# Shaping a helical minibinder against condensin subunit 1

The target was the condensin complex subunit 1 C-terminal domain-containing protein of the spider Araneus ventricosus, and the sequence used may represent a single domain.

Target sequence: MTITLFVLASRDTNIIVRKQIIQSLTNILETYPDNPKAQECWLKCVFPLVQDPENTVQAKVLGVVEEKFLQNMLSDRNEEREALFLLLEKLAHGEYLPYQRYLRKAFKCWQNEKKLK

The site was mostly helical. It combined the target's hydrophobic M73, F85, L88, L103 and F107 with its acidic E82 and E89 and basic R81, R104 and K108. An 80-residue minibinder met this surface mainly through helices 2 and 3.

Starting binder: MSRRRIRALARRYRRSLRRAVRRRNPEDAIDDAIDMLVEFYRALKRLAGSGDPPDLVADIFVDELLYAGELVGARRRRRQ

Co-folded model of the target and the binder:
Amino acid sequence: MTITLFVLASRDTNIIVRKQIIQSLTNILETYPDNPKAQECWLKCVFPLVQDPENTVQAKVLGVVEEKFLQNMLSDRNEEREALFLLLEKLAHGEYLPYQRYLRKAFKCWQNEKKLK
Amino acid sequence: MSRRRIRALARRYRRSLRRAVRRRNPEDAIDDAIDMLVEFYRALKRLAGSGDPPDLVADIFVDELLYAGELVGARRRRRQ
Repeated sequence: MTITLFVLASRDTNIIVRKQIIQSLTNILETYPDNPKAQECWLKCVFPLVQDPENTVQAKVLGVVEEKFLQNMLSDRNEEREALFLLLEKLAHGEYLPYQRYLRKAFKCWQNEKKLK
Repeated sequence: MSRRRIRALARRYRRSLRRAVRRRNPEDAIDDAIDMLVEFYRALKRLAGSGDPPDLVADIFVDELLYAGELVGARRRRRQ
């Protein structure tokens, strides 16, 4: 399955479709956290939706991003901490450098909500 | 709050992180990186004060989080 179809679904005008792709790609990443294609699909299709204009879509994305970047950071489970660093490594260089702004957006939202105590 | 003081804090943190990552296996390096990130965040909040813009704190923390990810990731690739 090409990533192009997932990108198109993530930009569909129907909010139900956008929410479904968020959940489907997040479930895939949770099942295969060390798979590079799962990581790529999630980062390219889900991550940008932190700035989705529909509030319920944006809230859904912020929830799964919080799981991957905050909850996994503080987890006692080594696999969850490793999954976080696999995503951070991807974001730190190469074609994913432009995606760093979505991580900054999420942290600003959490700081404003005082979730980063 | 001075950018100079924040930069000095980040440099000290990064030096400590580099030492820890060199000495440890990847799993222990991740644990050390998380401990250091938590301590860095606490120090950053104290330096920034309660009145500083929250966006600044978030941006600076994300910079160091991404640095840690790159450093740990580079170590993993060499170990494979």

All structures and binding effects described here were predicted by computer, and none was measured in a laboratory. Each mutant carried one or more swaps in the binder and was compared with the best design so far, initially the starting sequence.

## Helix 3 and the far end of helix 2

The first mutant was A58K/F61W/G69R. A58 had rested against the target's F107 and K108, F61 had met the same F107, and G69 had grazed the target's F85, L88 and E89. The mutant ranked far lower and could not be placed reliably on the target. The added bulk and charge may have disrupted the fit, but no single swap could be blamed.

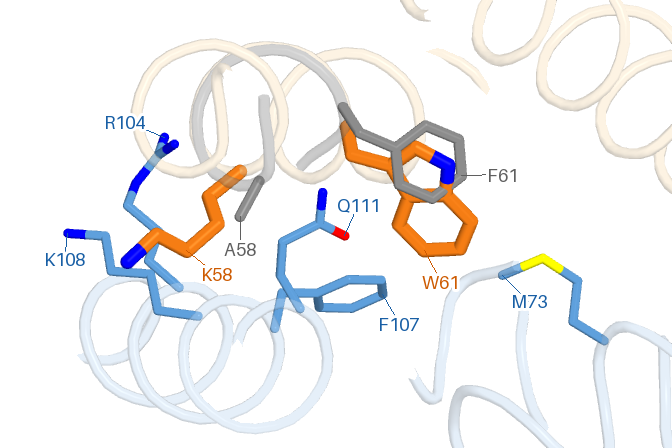
A58K and F61W, laid onto the earlier design's pose, with old side chains in gray, new ones in orange and the target's M73, R104, F107, K108 and Q111 in blue. Dashes in these pictures mark polar contacts in a single prediction; a bond that most other predictions lack is treated as absent in the text.

Y41F removed a hydroxyl from helix 2. The tyrosine had lain against the target's L116 and K117 and made hydrogen bonds to its Q111 and L116 backbone. This swap was predicted to destabilize the complex. Phenylalanine kept the packing but lost both hydrogen bonds, suggesting that the hydroxyl was useful here.

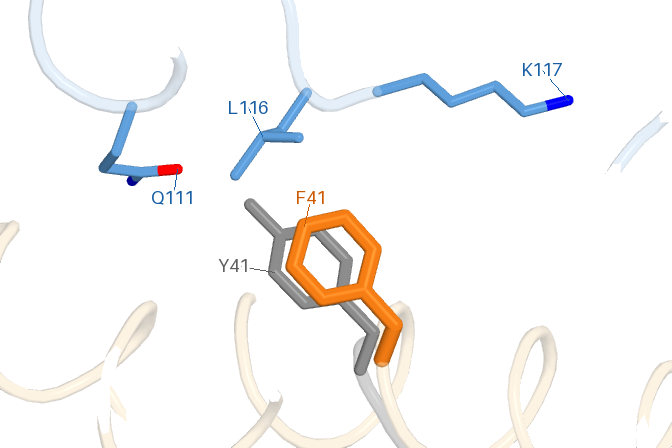
Y41F beside the target's Q111, L116 and K117.

V57Y enlarged a helix 3 residue that had only brushed the target's Q111. The mutant ranked much lower, with no dependable binding arrangement. An aromatic ring may have been too large for this position.

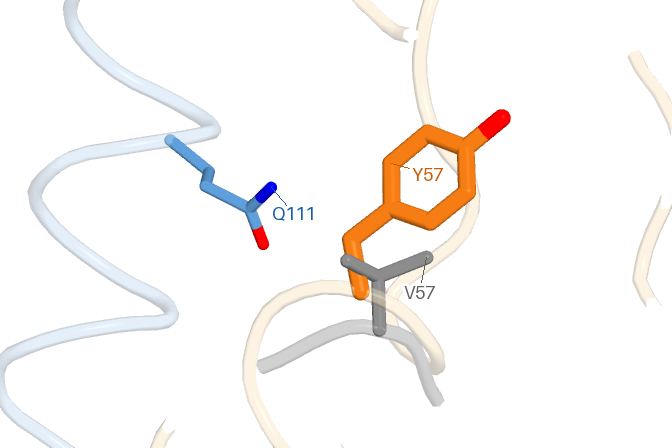
V57Y near the target's Q111.

D55L replaced an aspartate in helix 3 that had sat against the target's K108. A large destabilization was predicted. Leucine still reached K108, but the binder's Y41 lost its hydrogen bond to the target's Q111. Removing a negative charge beside a lysine was a plausible cause.

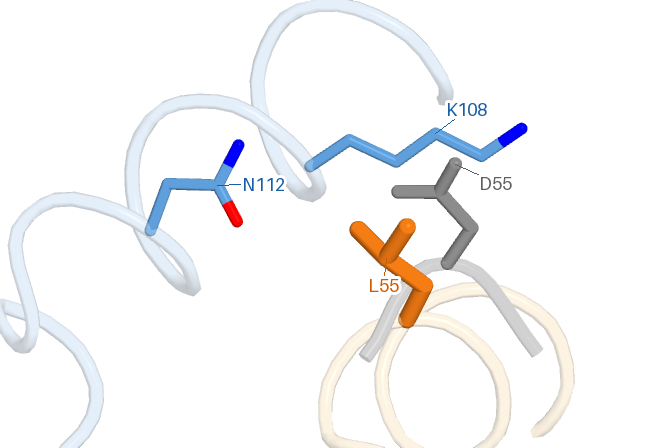
D55L with the target's K108 and N112.

G73R gave a long, basic side chain to a helix 3 position in faint contact with the target's E89. It ranked far below the starting design, and its position on the target was uncertain. Although arginine could in principle pair with glutamate, there may have been no room for it.

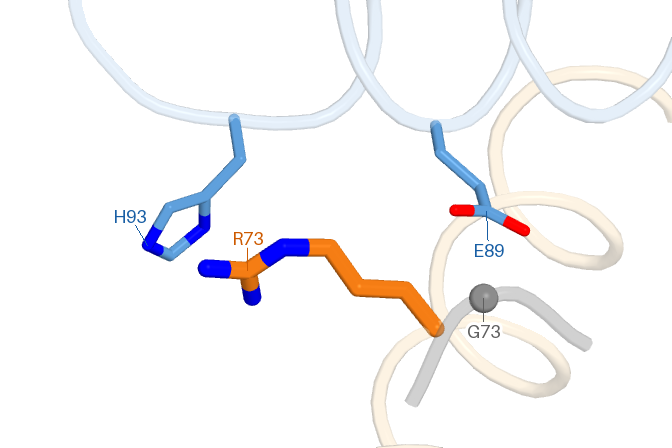
G73R near the target's E89 and H93.

## The hydrophobic face and its borders

In K45Q/L65M/R79D, the central swap replaced L65, which had nestled against the target's M73, L88 and F107. K45 had skimmed the target's L116 and K117, while R79 had no lasting partner. The ranking was essentially unchanged, and the swaps were not kept. M65 retained the leucine's contacts and Q45 formed a hydrogen bond to the target's L116 backbone, but the binder's Y41 lost its bond to the target's Q111. Gains and losses may have cancelled.

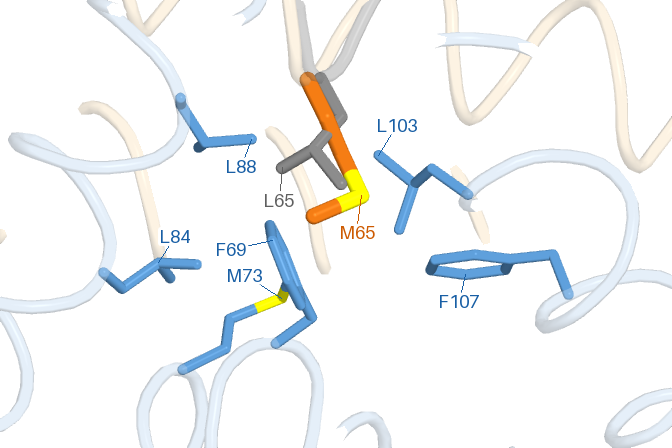
L65M among the target's F69, M73, L84, L88, L103 and F107.

I30M altered a helix 2 residue seated against the target's R81, E82 and F85. The mutant fell far down the ranking and had no trustworthy placement. Branched isoleucine may have filled this spot in a way that the longer, flexible methionine could not.

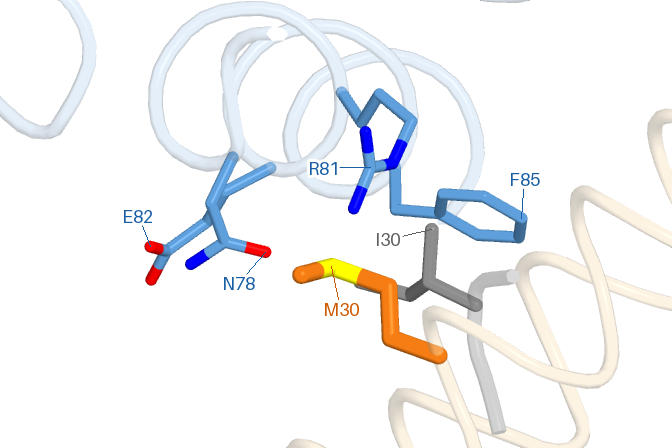
I30M with the target's N78, R81, E82 and F85.

L66F put a ring where leucine had touched the target's L91, Q100 and L103. It was predicted to destabilize the complex severely, leaving the binding geometry unresolved. The space probably could not accommodate so large and rigid a group.

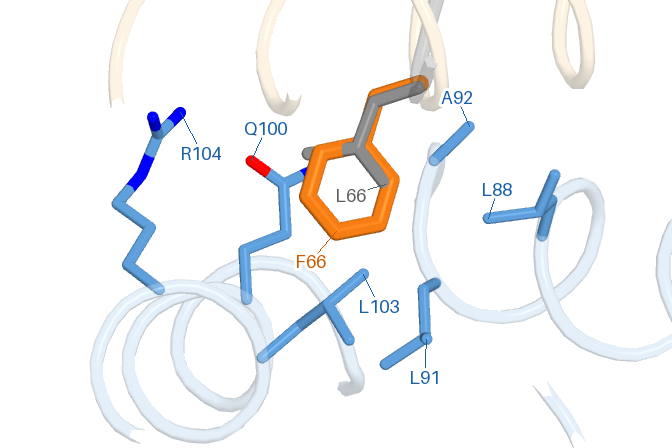
L66F with the target's L88, L91, A92, Q100, L103 and R104.

A68I enlarged an alanine in helix 3 that had made only glancing contact with the target's F85. This mutant ranked much lower, and no convincing complex emerged. Isoleucine may have crowded either F85 or the binder's own helices.

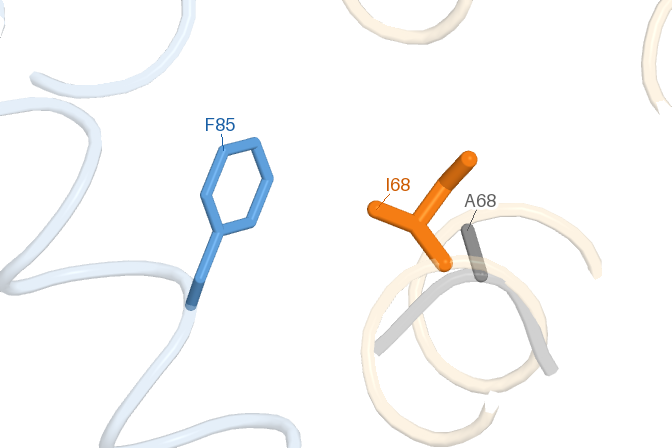
A68I beside the target's F85.

A58I added hydrophobic bulk where alanine had met the target's F107 and K108. It ranked far lower, again without a reliable placement. The contacts offered no explanation, and the starting sequence remained the best design so far.

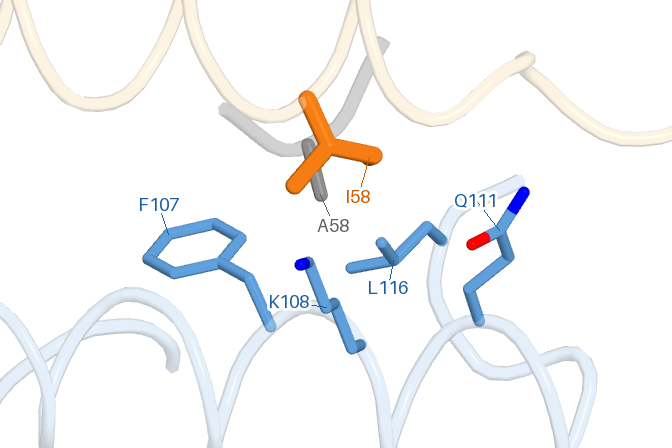
A58I with the target's F107, K108, Q111 and L116.

## Helix 2 and the acidic edge

E27L replaced a helix 2 glutamate that had lain close to the target's E82, another negative charge. The swap was predicted to stabilize the complex, and this mutant became the best design so far. Leucine settled against the target's N78 and E82. Relief of charge repulsion was the likely benefit.

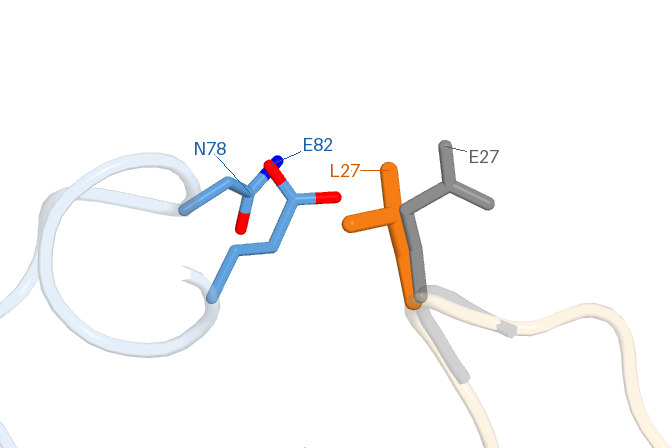
E27L next to the target's N78 and E82.

I34V/Y41T/P54E was built on the E27L design. I34 had contacted the target's M73, R81 and F85, Y41 had leaned on its L116, and the loop residue P54 had just reached its Q111 and N112. The combination ranked far lower and yielded no credible binding arrangement. Losing the tyrosine ring or loosening the loop could have mattered, but the effects could not be separated.

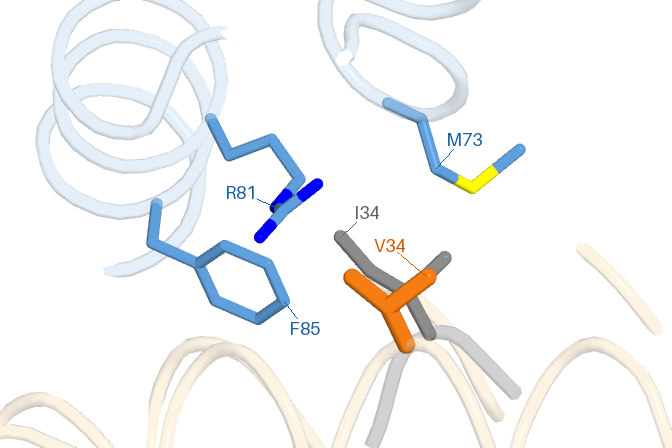
I34V with the target's M73, R81 and F85.

R76Y changed a helix 3 arginine that had touched the target's L86 and formed a salt bridge with its E89. The mutant ranked about level with the best design so far and was set aside. Tyrosine kept the L86 contact and hydrogen-bonded to the target's E82, which may have offset the lost salt bridge.

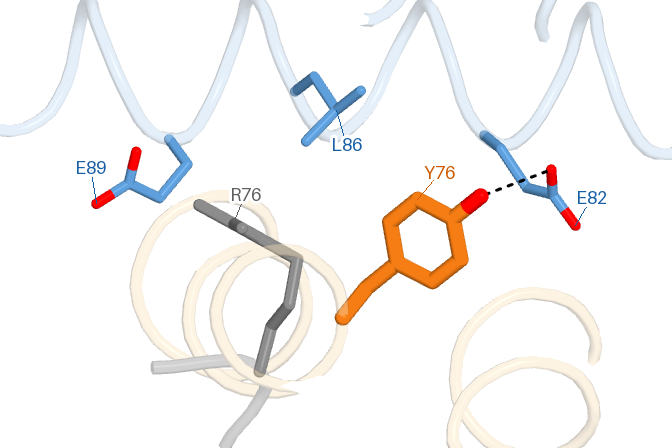
R76Y with the target's E82, L86 and E89.

## Along the two contact helices

A58I was tried again, now in the presence of L27, with the alanine still lying against the target's F107 and K108. This time the mutant ranked higher, and the swap was carried forward. Isoleucine kept both contacts and extended to the target's Q111, probably filling more of the interface. Only the distant position 27 distinguished the two A58I mutants. The contacts did not explain the reversal, which showed how strongly a prediction could depend on the surrounding sequence.

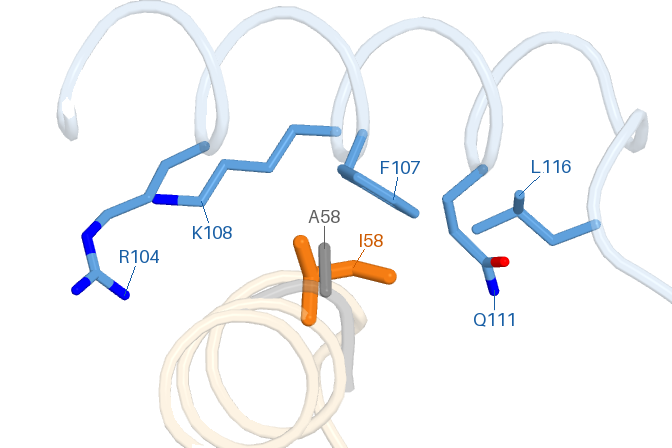
A58I with the target's R104, F107, K108, Q111 and L116.

L65Q introduced an amide where leucine had contacted the target's M73, L88 and F107. The complex was predicted to be much less stable, and the binder's placement became uncertain. Burying a polar group among these hydrophobic side chains was probably costly.

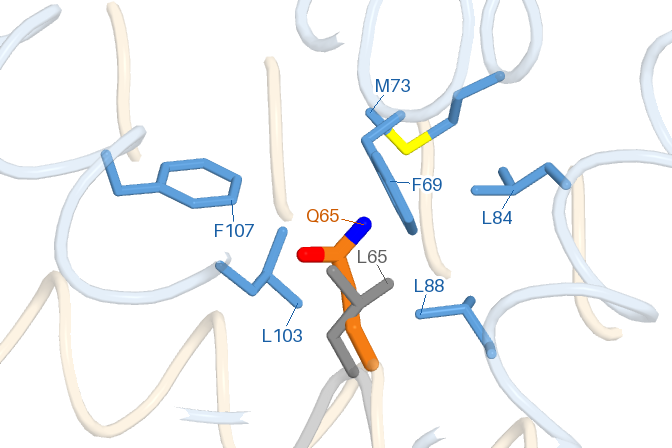
L65Q among the target's F69, M73, L84, L88, L103 and F107.

L27A/I34A/L66V shortened three side chains. L27 had touched the target's N78 and E82, I34 its M73, R81 and F85, and L66 its L91, Q100 and L103. The mutant ranked higher and became the best design so far. The A27 backbone hydrogen-bonded to the target's N78, A34 retained R81 and F85, and V66 met A92 and Q100. The binder's D31 also gained hydrogen bonds to the target's N78 and R81, and its D35 formed a salt bridge with R81, although its D59 lost one with the target's K108. Together, the smaller residues may have let helix 2 settle closer.

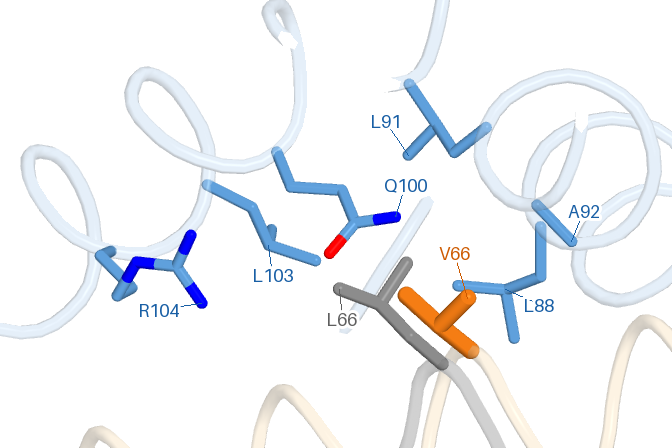
L66V with the target's L88, L91, A92, Q100, L103 and R104.

V38I/L65M/V72L lengthened three hydrophobic residues. V38 had rested on the target's M73 and L74, L65 now touched its L88 and F107, and V72 adjoined its F85. These swaps were predicted to stabilize the complex, and all were retained. I38 and L72 kept their partners, while M65 additionally reached the target's F69, M73 and L103. Fuller packing was a likely reason, but methionine could not be credited alone, having also appeared in a mutant that ranked no differently from its parent.

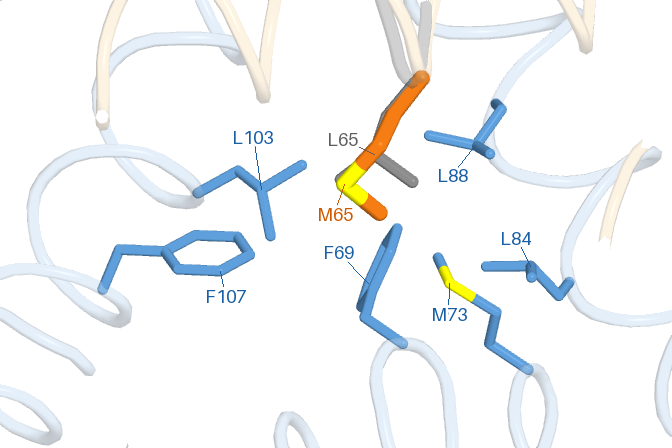
L65M with the target's F69, M73, L84, L88, L103 and F107 around it.

V57A trimmed a helix 3 residue that by now had no consistent contact with the target. The mutant ranked higher and was kept. Alanine made no steady contact either, but nearby packing shifted: the binder's Y41 gained contact with the target's L116 and K117, while its I58 lost contact with the target's F107. The benefit was presumably indirect, perhaps from alanine's preference for helices or from reduced crowding.

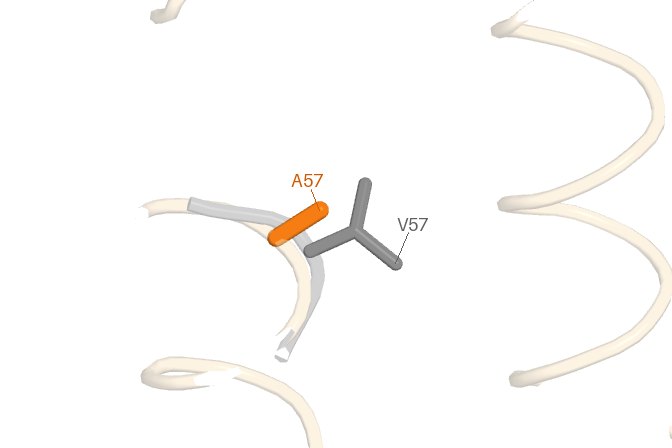
V57A, with no target residue close enough to be drawn.

## What the target wants from a binder

The best design overall carried E27A/I34A/V38I/V57A/A58I/L65M/L66V/V72L. It ranked far higher than the starting design, and its interface was predicted with confidence.

Final binder: MSRRRIRALARRYRRSLRRAVRRRNPADAIDDAADMLIEFYRALKRLAGSGDPPDLAIDIFVDEMVYAGELLGARRRRRQ

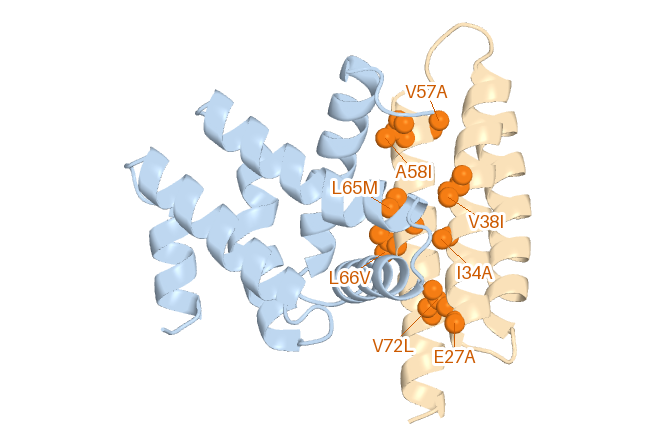
The final complex, with the target in pale blue, the binder in pale orange and side chains that differ from the start as orange spheres.

The predictions favored a hydrophobic center with carefully sized side chains. The binder's F61, V62 and M65 covered the target's F107 and neighboring nonpolar residues, with leucine or methionine suiting position 65. Its I30, A33, A34, L37, A68 and L72 surrounded the target's F85, and its I38 met the target's M73 and L74. Small residues were favored at binder position 57 and, as a group, at 27, 34 and 66. Isoleucine at 58 helped only once E27 had been replaced.

Around this center, the predictions favored complementary charges. The binder's D31 and D35 faced the target's R81, and its D55, D59 and D63 faced the target's R104 and K108. Its R76 and R77 paired with the target's E89, though tyrosine served about equally at 76. Tyrosine was preferred to phenylalanine at binder position 41, beside the target's L116 and K117.

The features to avoid in the binder, by these predictions, were a negative charge at 27, leucine in place of D55, glutamine at 65, methionine at 30, and bulky replacements at 57, 66, 68 or 73.